The target is a C2H2-type domain-containing protein, and the sequence used here may represent just one of its domains. The site considered is mostly helical, with a few loop residues. The starting binder is a 64-residue minibinder with no reliably modelled position on the target.

Target sequence: MSQSDIKKYQNKGIFFHLSKKEYERYKSLPPEQKKLIRAVIKALIYNPDLLSEADYLFKLMQSKTVSPYVCPLCLTPFSSSVSLKQHIRYTEHSKVCPVCGKEFRNTDSTLDHVCKKHNICVS

Starting binder: MSEKLERLARFASLAASRYPEEFGGIETATKMFKALLKELGVSDEEIEENAKRFKELYEFFKSQ

Computed backbone of the complex, before any changes:
Amino acid sequence: MSQSDIKKYQNKGIFFHLSKKEYERYKSLPPEQKKLIRAVIKALIYNPDLLSEADYLFKLMQSKTVSPYVCPLCLTPFSSSVSLKQHIRYTEHSKVCPVCGKEFRNTDSTLDHVCKKHNICVS
Amino acid sequence: MSEKLERLARFASLAASRYPEEFGGIETATKMFKALLKELGVSDEEIEENAKRFKELYEFFKSQ
């Protein structure tokens, strides 16, 4: 054994300075709420875009109740695959990923990123 | 404040469904969410309604 198994179980910490008021409030929290705080911090470390992704996925779900043909960039539903493709072809979209906020050179590279990185593809 | 609770439920359910090692799975995460709502002063009746919605969103996000 060496190596990767040992590293899996080594814990590292980060430190935050708290005001006296914040420290006293934290100390008074039930253990369940202290666990929640730590879990949320770790979730955001893994995925700092978690809030915007939750909002995006919810809006996507709402649009898909109208039609399965939804533009991944503006979340507008369309009646057909043809009208969706025409919308993408003839409409200038933001060059910013609506899930993670990364900027791209053009609409096509933004769509490619959203499909490959976030698994939200034009059908 | 149902709109703020809705956004909180969406965030919490996505986080819990994506990181079950940190949140302990749906039942544990639901307990954490209910405890948070009680701390925020939400009534017991509304807590149960929001817990049900939390679980629905959890399963939705897990399937995505």
């Amino acid at each position: 054994m060496s190596q990767s198994d040992i590293k899996k179980y080594q814990n590292k910490g980060i430190f935050f300075h708290l005001s006296k008021k914040e420290y006293e409030r934290y100390k008074s929290l039930p253990p369940e709420q202290k666990k929640l705080i730590r879990a949320v911090i770790k979730a955001l470390i893994y995925n700092p875009d978690l809030l915007s992704e939750a909002d995006y996925l919810f809006k996507l779900m709402q649009s898909k109740t109208v039609s399965p043909y939804v533009c991944p960039l503006c979340l507008t539903p369309f009646s057909s695959s043809v009208s969706l493709k025409q919308h993408i072809r003839y409409t200038e979209h933001s060059k910013v990923c609506p899930v993670c906020g990364k900027e791209f050179r053009n609409t096509d590279s933004t769509l490619d990123h959203v499909c490959k990185k976030h698994n939200i593809c034009v059908s | 404040m149902s709109e703020k609770l809705e956004r909180l439920a969406r965030f919490a359910s996505l986080a819990a469904s994506r990181y079950p090692e940190e949140f302990g799975g749906i039942e544990t995460a639901t307990k954490m969410f209910k405890a948070l709502l009680k701390e925020l002063g939400v009534s017991d009746e509304e807590i149960e309604e929001n817990a049900k919605r939390f679980k629905e969103l959890y399963e939705f996000f897990k399937s995505q």

All structures and outcomes come from computational prediction rather than measurement, and real binding may differ.

## Variant 1: Y19L

Binder Y19 lies in a loop and has no assignable contacts in the starting design. Predicted engagement of the target wanes with Y19L. The variant also lacks a reliable placement, so contacts cannot explain the decline. The starting design remains the running best.

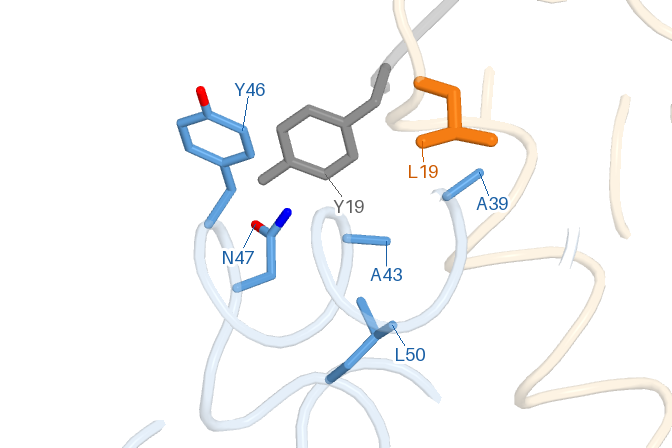
Y19L near target A39, A43, Y46, N47 and L50, with the old side chain gray, the new one orange and target residues blue. Throughout, dashed lines are the polar contacts of just the one model drawn; the text goes by what most predictions agree on, which may be fewer bonds.

## Variant 2: S17A

Binder S17, in helix 1, likewise has no defined target partner. With S17A included, the binder is expected to track the running best closely. Removing the hydroxyl leaves the binding position uncertain, and the substitution is dropped.

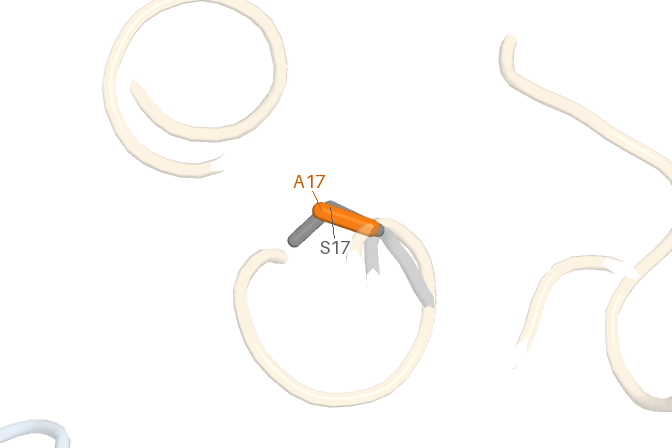
S17A, with no target residue near enough to draw.

## Variant 3: R10V

Binder R10 is another helix 1 residue without established contacts. For target binding, R10V is predicted to be strongly beneficial. The binder now adopts a defined position, with V10 against target A54 and F58. A compact nonpolar side chain probably suits this hydrophobic patch better than a long, charged one. The variant becomes the running best.

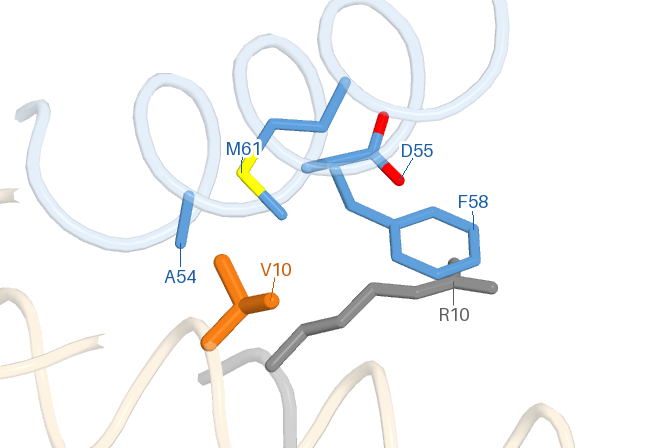
R10V with target A54, D55, F58 and M61.

## Variant 4: K4E + T28E

Neither binder K4 (helix 1) nor T28 (helix 2) touches the target consistently. Modelled engagement intensifies with K4E + T28E. E4 gains no stable partner, while E28 forms a salt bridge with target K35 despite lying near the like-charged target E32. Binder A35 also gains contact with that glutamate. The bridge may help, but neither substitution is tested alone. Both are carried forward.

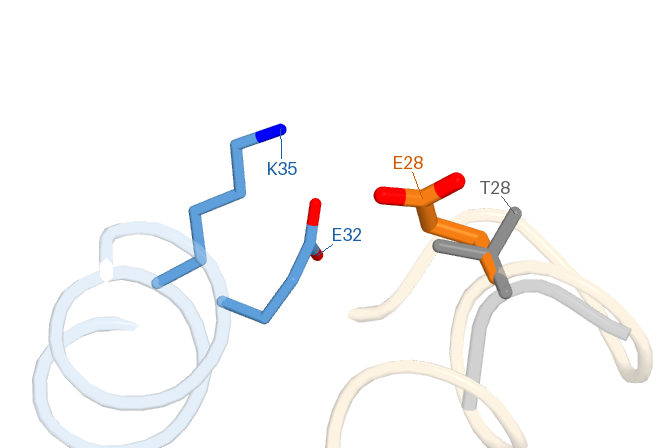
T28E with target E32 and K35.

## Variant 5: N50A

Binder N50, in helix 3, has no persistent target contact. With N50A, predicted binding stays close to that of the running best. A50 also remains off the interface, which probably explains the tolerance, although binder K31 and M32 now contact target E32. N50 is retained.

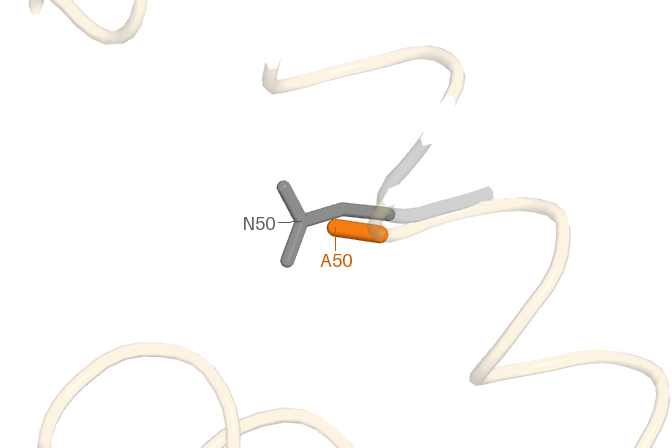
N50A, with no target residue close enough to show.

## Variant 6: Y19L

In the running best, binder Y19 rests against target A43 and Y46. Y19L is predicted to be strongly detrimental to binding in this background. L19 contacts target K42 and A43 but not Y46. Binder E22 also loses target Y46, binder A35 loses target E32, and the salt bridge from binder E39 to target R25 disappears. The aromatic ring may help seat the loop against Y46 here, and Y19 stays.

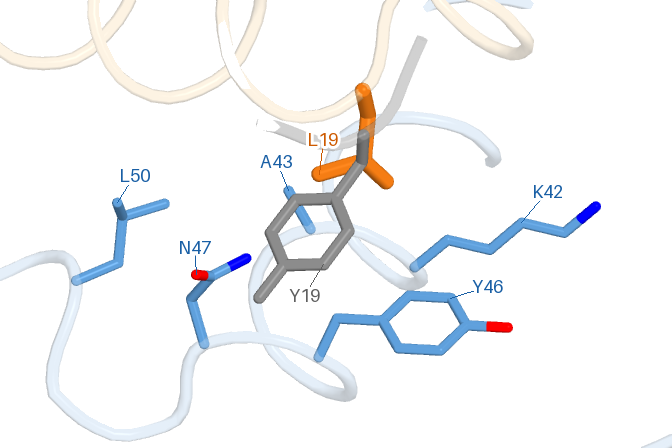
Y19L with target K42, A43, Y46, N47 and L50.

## Variant 7: F11M

Binder F11, in helix 1, nestles among target V40, L50, L51 and A54. Predicted engagement falls sharply with F11M. Of these partners M11 keeps only L51, and binder E3 loses target F58. Methionine is hydrophobic, but its slender chain probably cannot fill the space as a broad ring does. The variant is set aside.

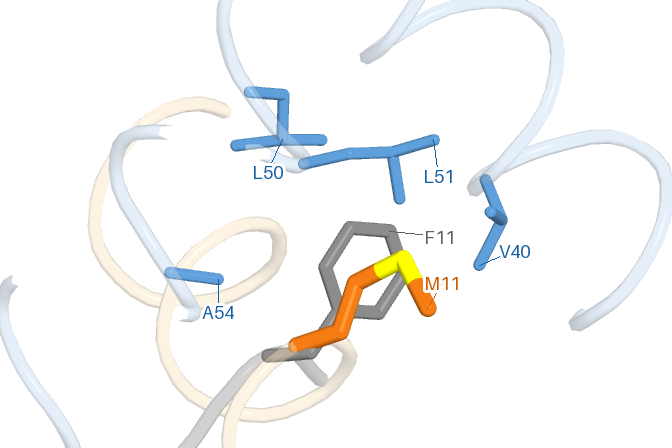
F11M with target V40, L50, L51 and A54.

## Variant 8: L14T

Binder L14, in helix 1, lies against target L50, E53, A54 and L57. With L14T, the binder is expected to underperform the running best by a wide margin. T14 only grazes these residues, suggesting that the shorter, more polar side chain leaves this surface poorly covered. L14 is kept.

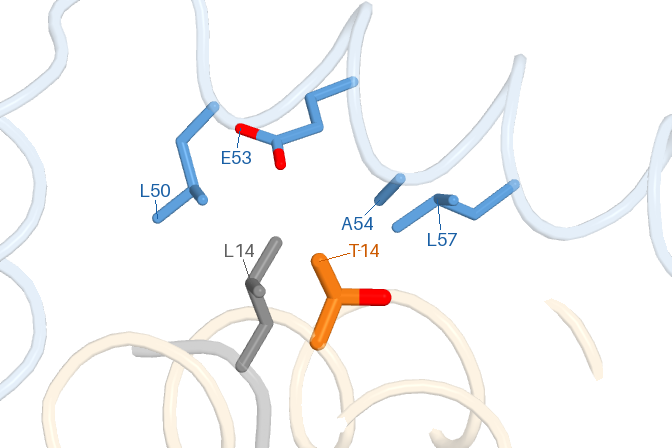
L14T with target L50, E53, A54 and L57.

## Variant 9: E39R

Binder E39, in helix 2, forms a salt bridge with target R25 and contacts target L29 and Q33. For binding, E39R is predicted to be highly detrimental. R39 keeps Q33 but places a positive charge beside R25, probably turning attraction into repulsion. Binder F23, E28 and A35 also lose target L36, K35 and E32, respectively. The substitution is discarded.

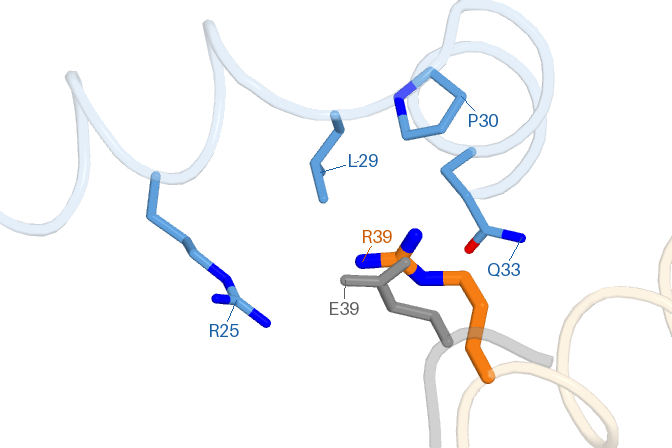
E39R with target R25, L29, P30 and Q33.

## Variant 10: L14H + K31R

Binder L14 covers target L50, E53, A54 and L57, whereas binder K31 (helix 2) only brushes target E32. Computed engagement wanes with L14H + K31R. H14 hydrogen-bonds to target E53 and still contacts L57, while R31 has no stable partner. Binder A15 gains target L50, but binder V10 loses target A54. The hydrogen bond may not repay the lost nonpolar packing, though K31R could also contribute. Neither is kept.

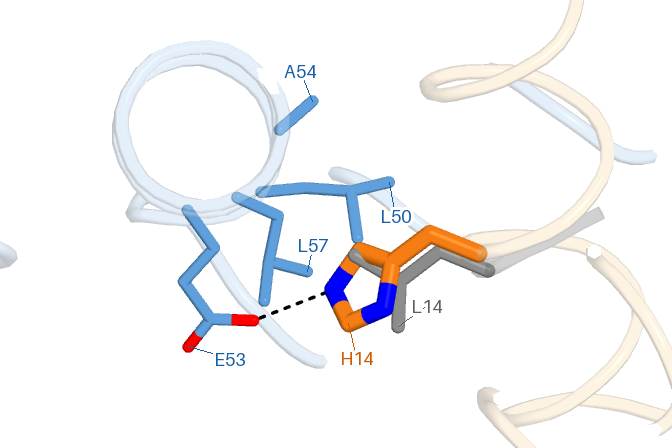
L14H with target L50, E53, A54 and L57.

## Variant 11: F61V

Binder F61, in helix 3, contacts target L57. With F61V, the binder is predicted to fall far short of the running best. V61 still touches L57, and binder F11 and Q64 gain target L44 and I120, respectively, so the contacts do not explain the loss. The larger ring may bury more surface or support the binder's fold. F61 stays.

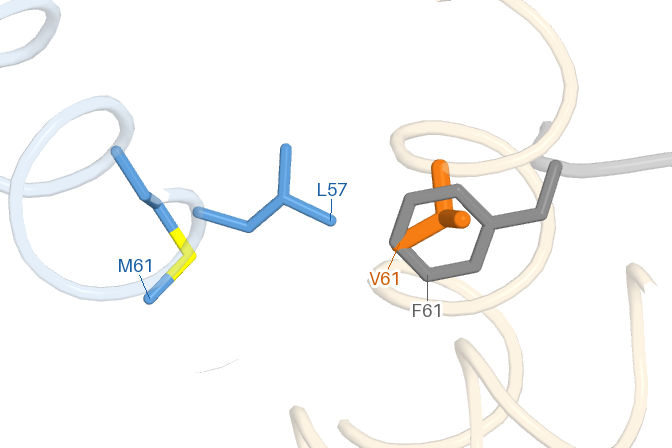
F61V with target L57 and M61.

## Variant 12: E39M

Binder E39 pairs with target R25 and touches target L29 and Q33. E39M is expected to be detrimental to binding. M39 retains only Q33, and binder A35 loses target E32. The penalty is smaller than for E39R, consistent with losing the salt bridge without adding repulsion. E39 is retained.

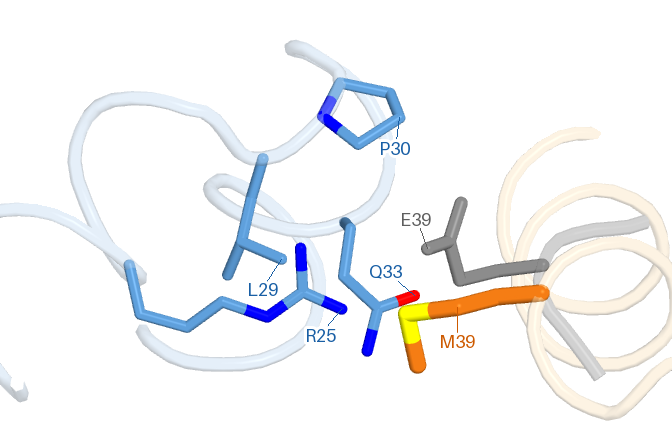
E39M with target R25, L29, P30 and Q33.

## Variant 13: A12I

Binder A12, in helix 1, makes no lasting target contact. Predicted engagement intensifies with A12I. I12 reaches target L36, which binder F23 no longer touches. Binder E39 loses target L29, and the bridge from binder E28 to target K35 disappears. The added hydrophobic bulk against L36 apparently outweighs these losses, and the variant becomes the running best.

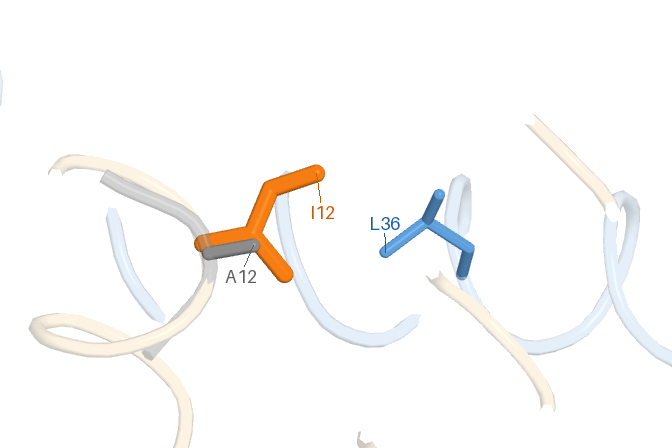
A12I with target L36.

## Variant 14: Y19L + F60Y

Binder Y19 contacts target A43 and Y46, while binder F60 (helix 3) has no consistent partner. With Y19L + F60Y, the binder is expected to match the running best closely. Y60 stays off the interface, and L19 contacts target K42, A43 and, this time, Y46. Keeping Y46 may explain the contrast with variant 6, but the influences of I12 and F60Y cannot be separated. The pair is not adopted.

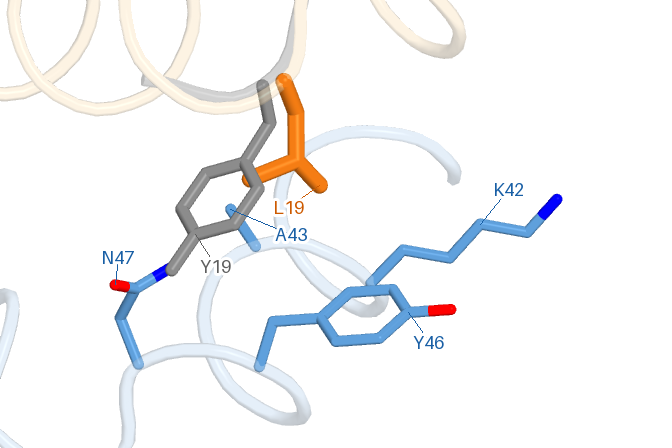
Y19L with target K42, A43, Y46 and N47.

## Variant 15: E6Q + F23M

Binder E6 (helix 1) touches target F58, and binder F23, in the loop, sits against target A39 and V40. For binding, E6Q + F23M is predicted to be strongly detrimental. Q6 keeps F58, but M23 loses V40, and the salt bridge from binder E22 to target K42 breaks. Binder Y19 gains target N47, and binder E28 regains its bridge to target K35. Poorer loop packing is a plausible cause, though E6Q may share responsibility. Both are dropped.

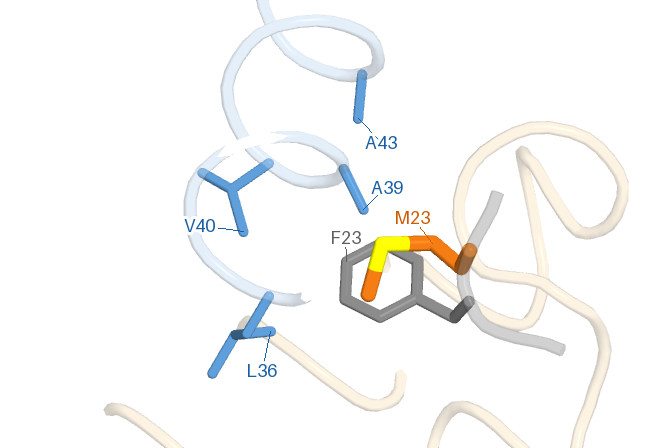
F23M with target L36, A39, V40 and A43.

## Variant 16: K52R

Binder K52, in helix 3, has no regular target partner. Modelled engagement persists essentially unchanged with K52R. R52 preserves the charge and also stays off the interface, which probably explains the result, although binder F60 gains target M61. The running best stands.

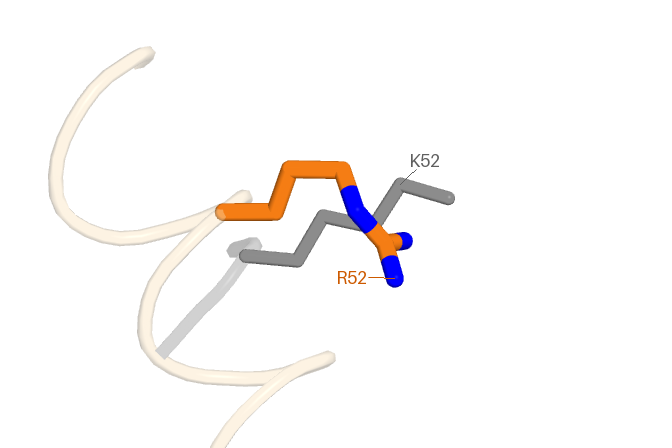
K52R, with no target residue within drawing range.

## Variant 17: F11Y + Y19F

Binder F11 now contacts target V40, L44, L50, L51 and A54, and binder Y19 contacts target A43 and Y46. With F11Y + Y19F, the binder is predicted to underperform the running best severely. F19 keeps both partners. Y11 hydrogen-bonds to target D55 and keeps L51 and A54, but loses V40, L44 and L50. Binder E3 and R7 lose target F58, while binder L57 and F60 gain target F58 and M61, respectively. The hydroxyl may draw the ring out of its hydrophobic pocket, although F11Y is not tested alone. Neither substitution is retained.

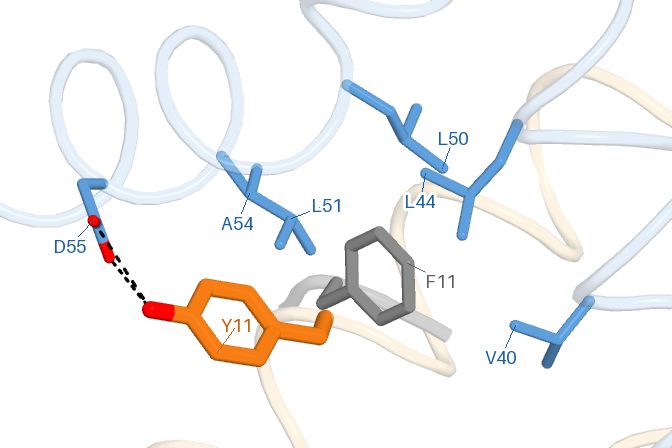
F11Y with target V40, L44, L50, L51, A54 and D55.

## Variant 18: E3K

Binder E3, in helix 1, lies against target F58. For binding, E3K is predicted to be about neutral. K3 keeps the contact, suggesting that it depends little on charge. E3 is retained.

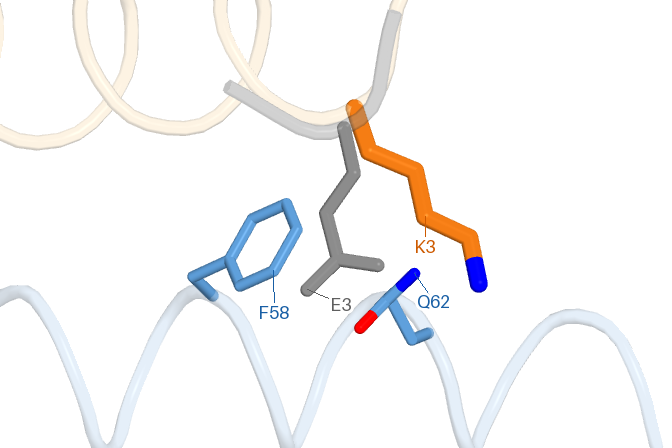
E3K with target F58 and Q62.

## What the predictions favor

The best design overall is variant 13, which carries K4E + R10V + A12I + T28E. Its interface is modelled with confidence, and its predicted binding far exceeds that of the starting design.

Final binder: MSEELERLAVFISLAASRYPEEFGGIEEATKMFKALLKELGVSDEEIEENAKRFKELYEFFKSQ

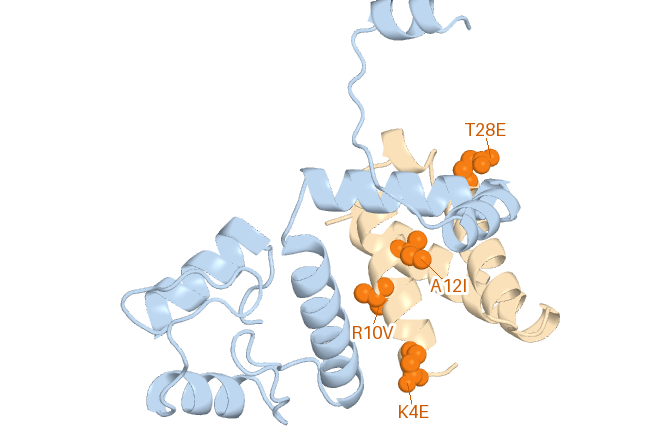
The final complex, with the target pale blue, the binder pale orange and side chains that differ from the start as orange spheres.

The predictions favor a hydrophobic face on binder helix 1. This means a compact nonpolar residue at position 10 against target A54 and F58, phenylalanine at 11 among target V40, L44, L50, L51 and A54, isoleucine at 12 against target L36, and leucine at 14 across target L50, E53, A54 and L57. Binder F61 is preferred to valine beside target L57. In the loop, binder Y19 against target Y46 and F23 against target V40 are the safer choices, although leucine at 19 is tolerated in one background and F23 is never changed alone.

Around this core, the predictions favor an acidic residue at binder position 39, opposite target R25. The final model also has salt bridges from binder R7, R18 and E22 to target D55, E53 and K42, respectively, which are not tested directly. Binder positions 3, 50 and 52 tolerate the substitutions tried. The changes to avoid are a positive charge facing target R25, thinner or shorter side chains at binder positions 11, 14 and 61, and probably any hydrogen bond gained at the cost of hydrophobic packing.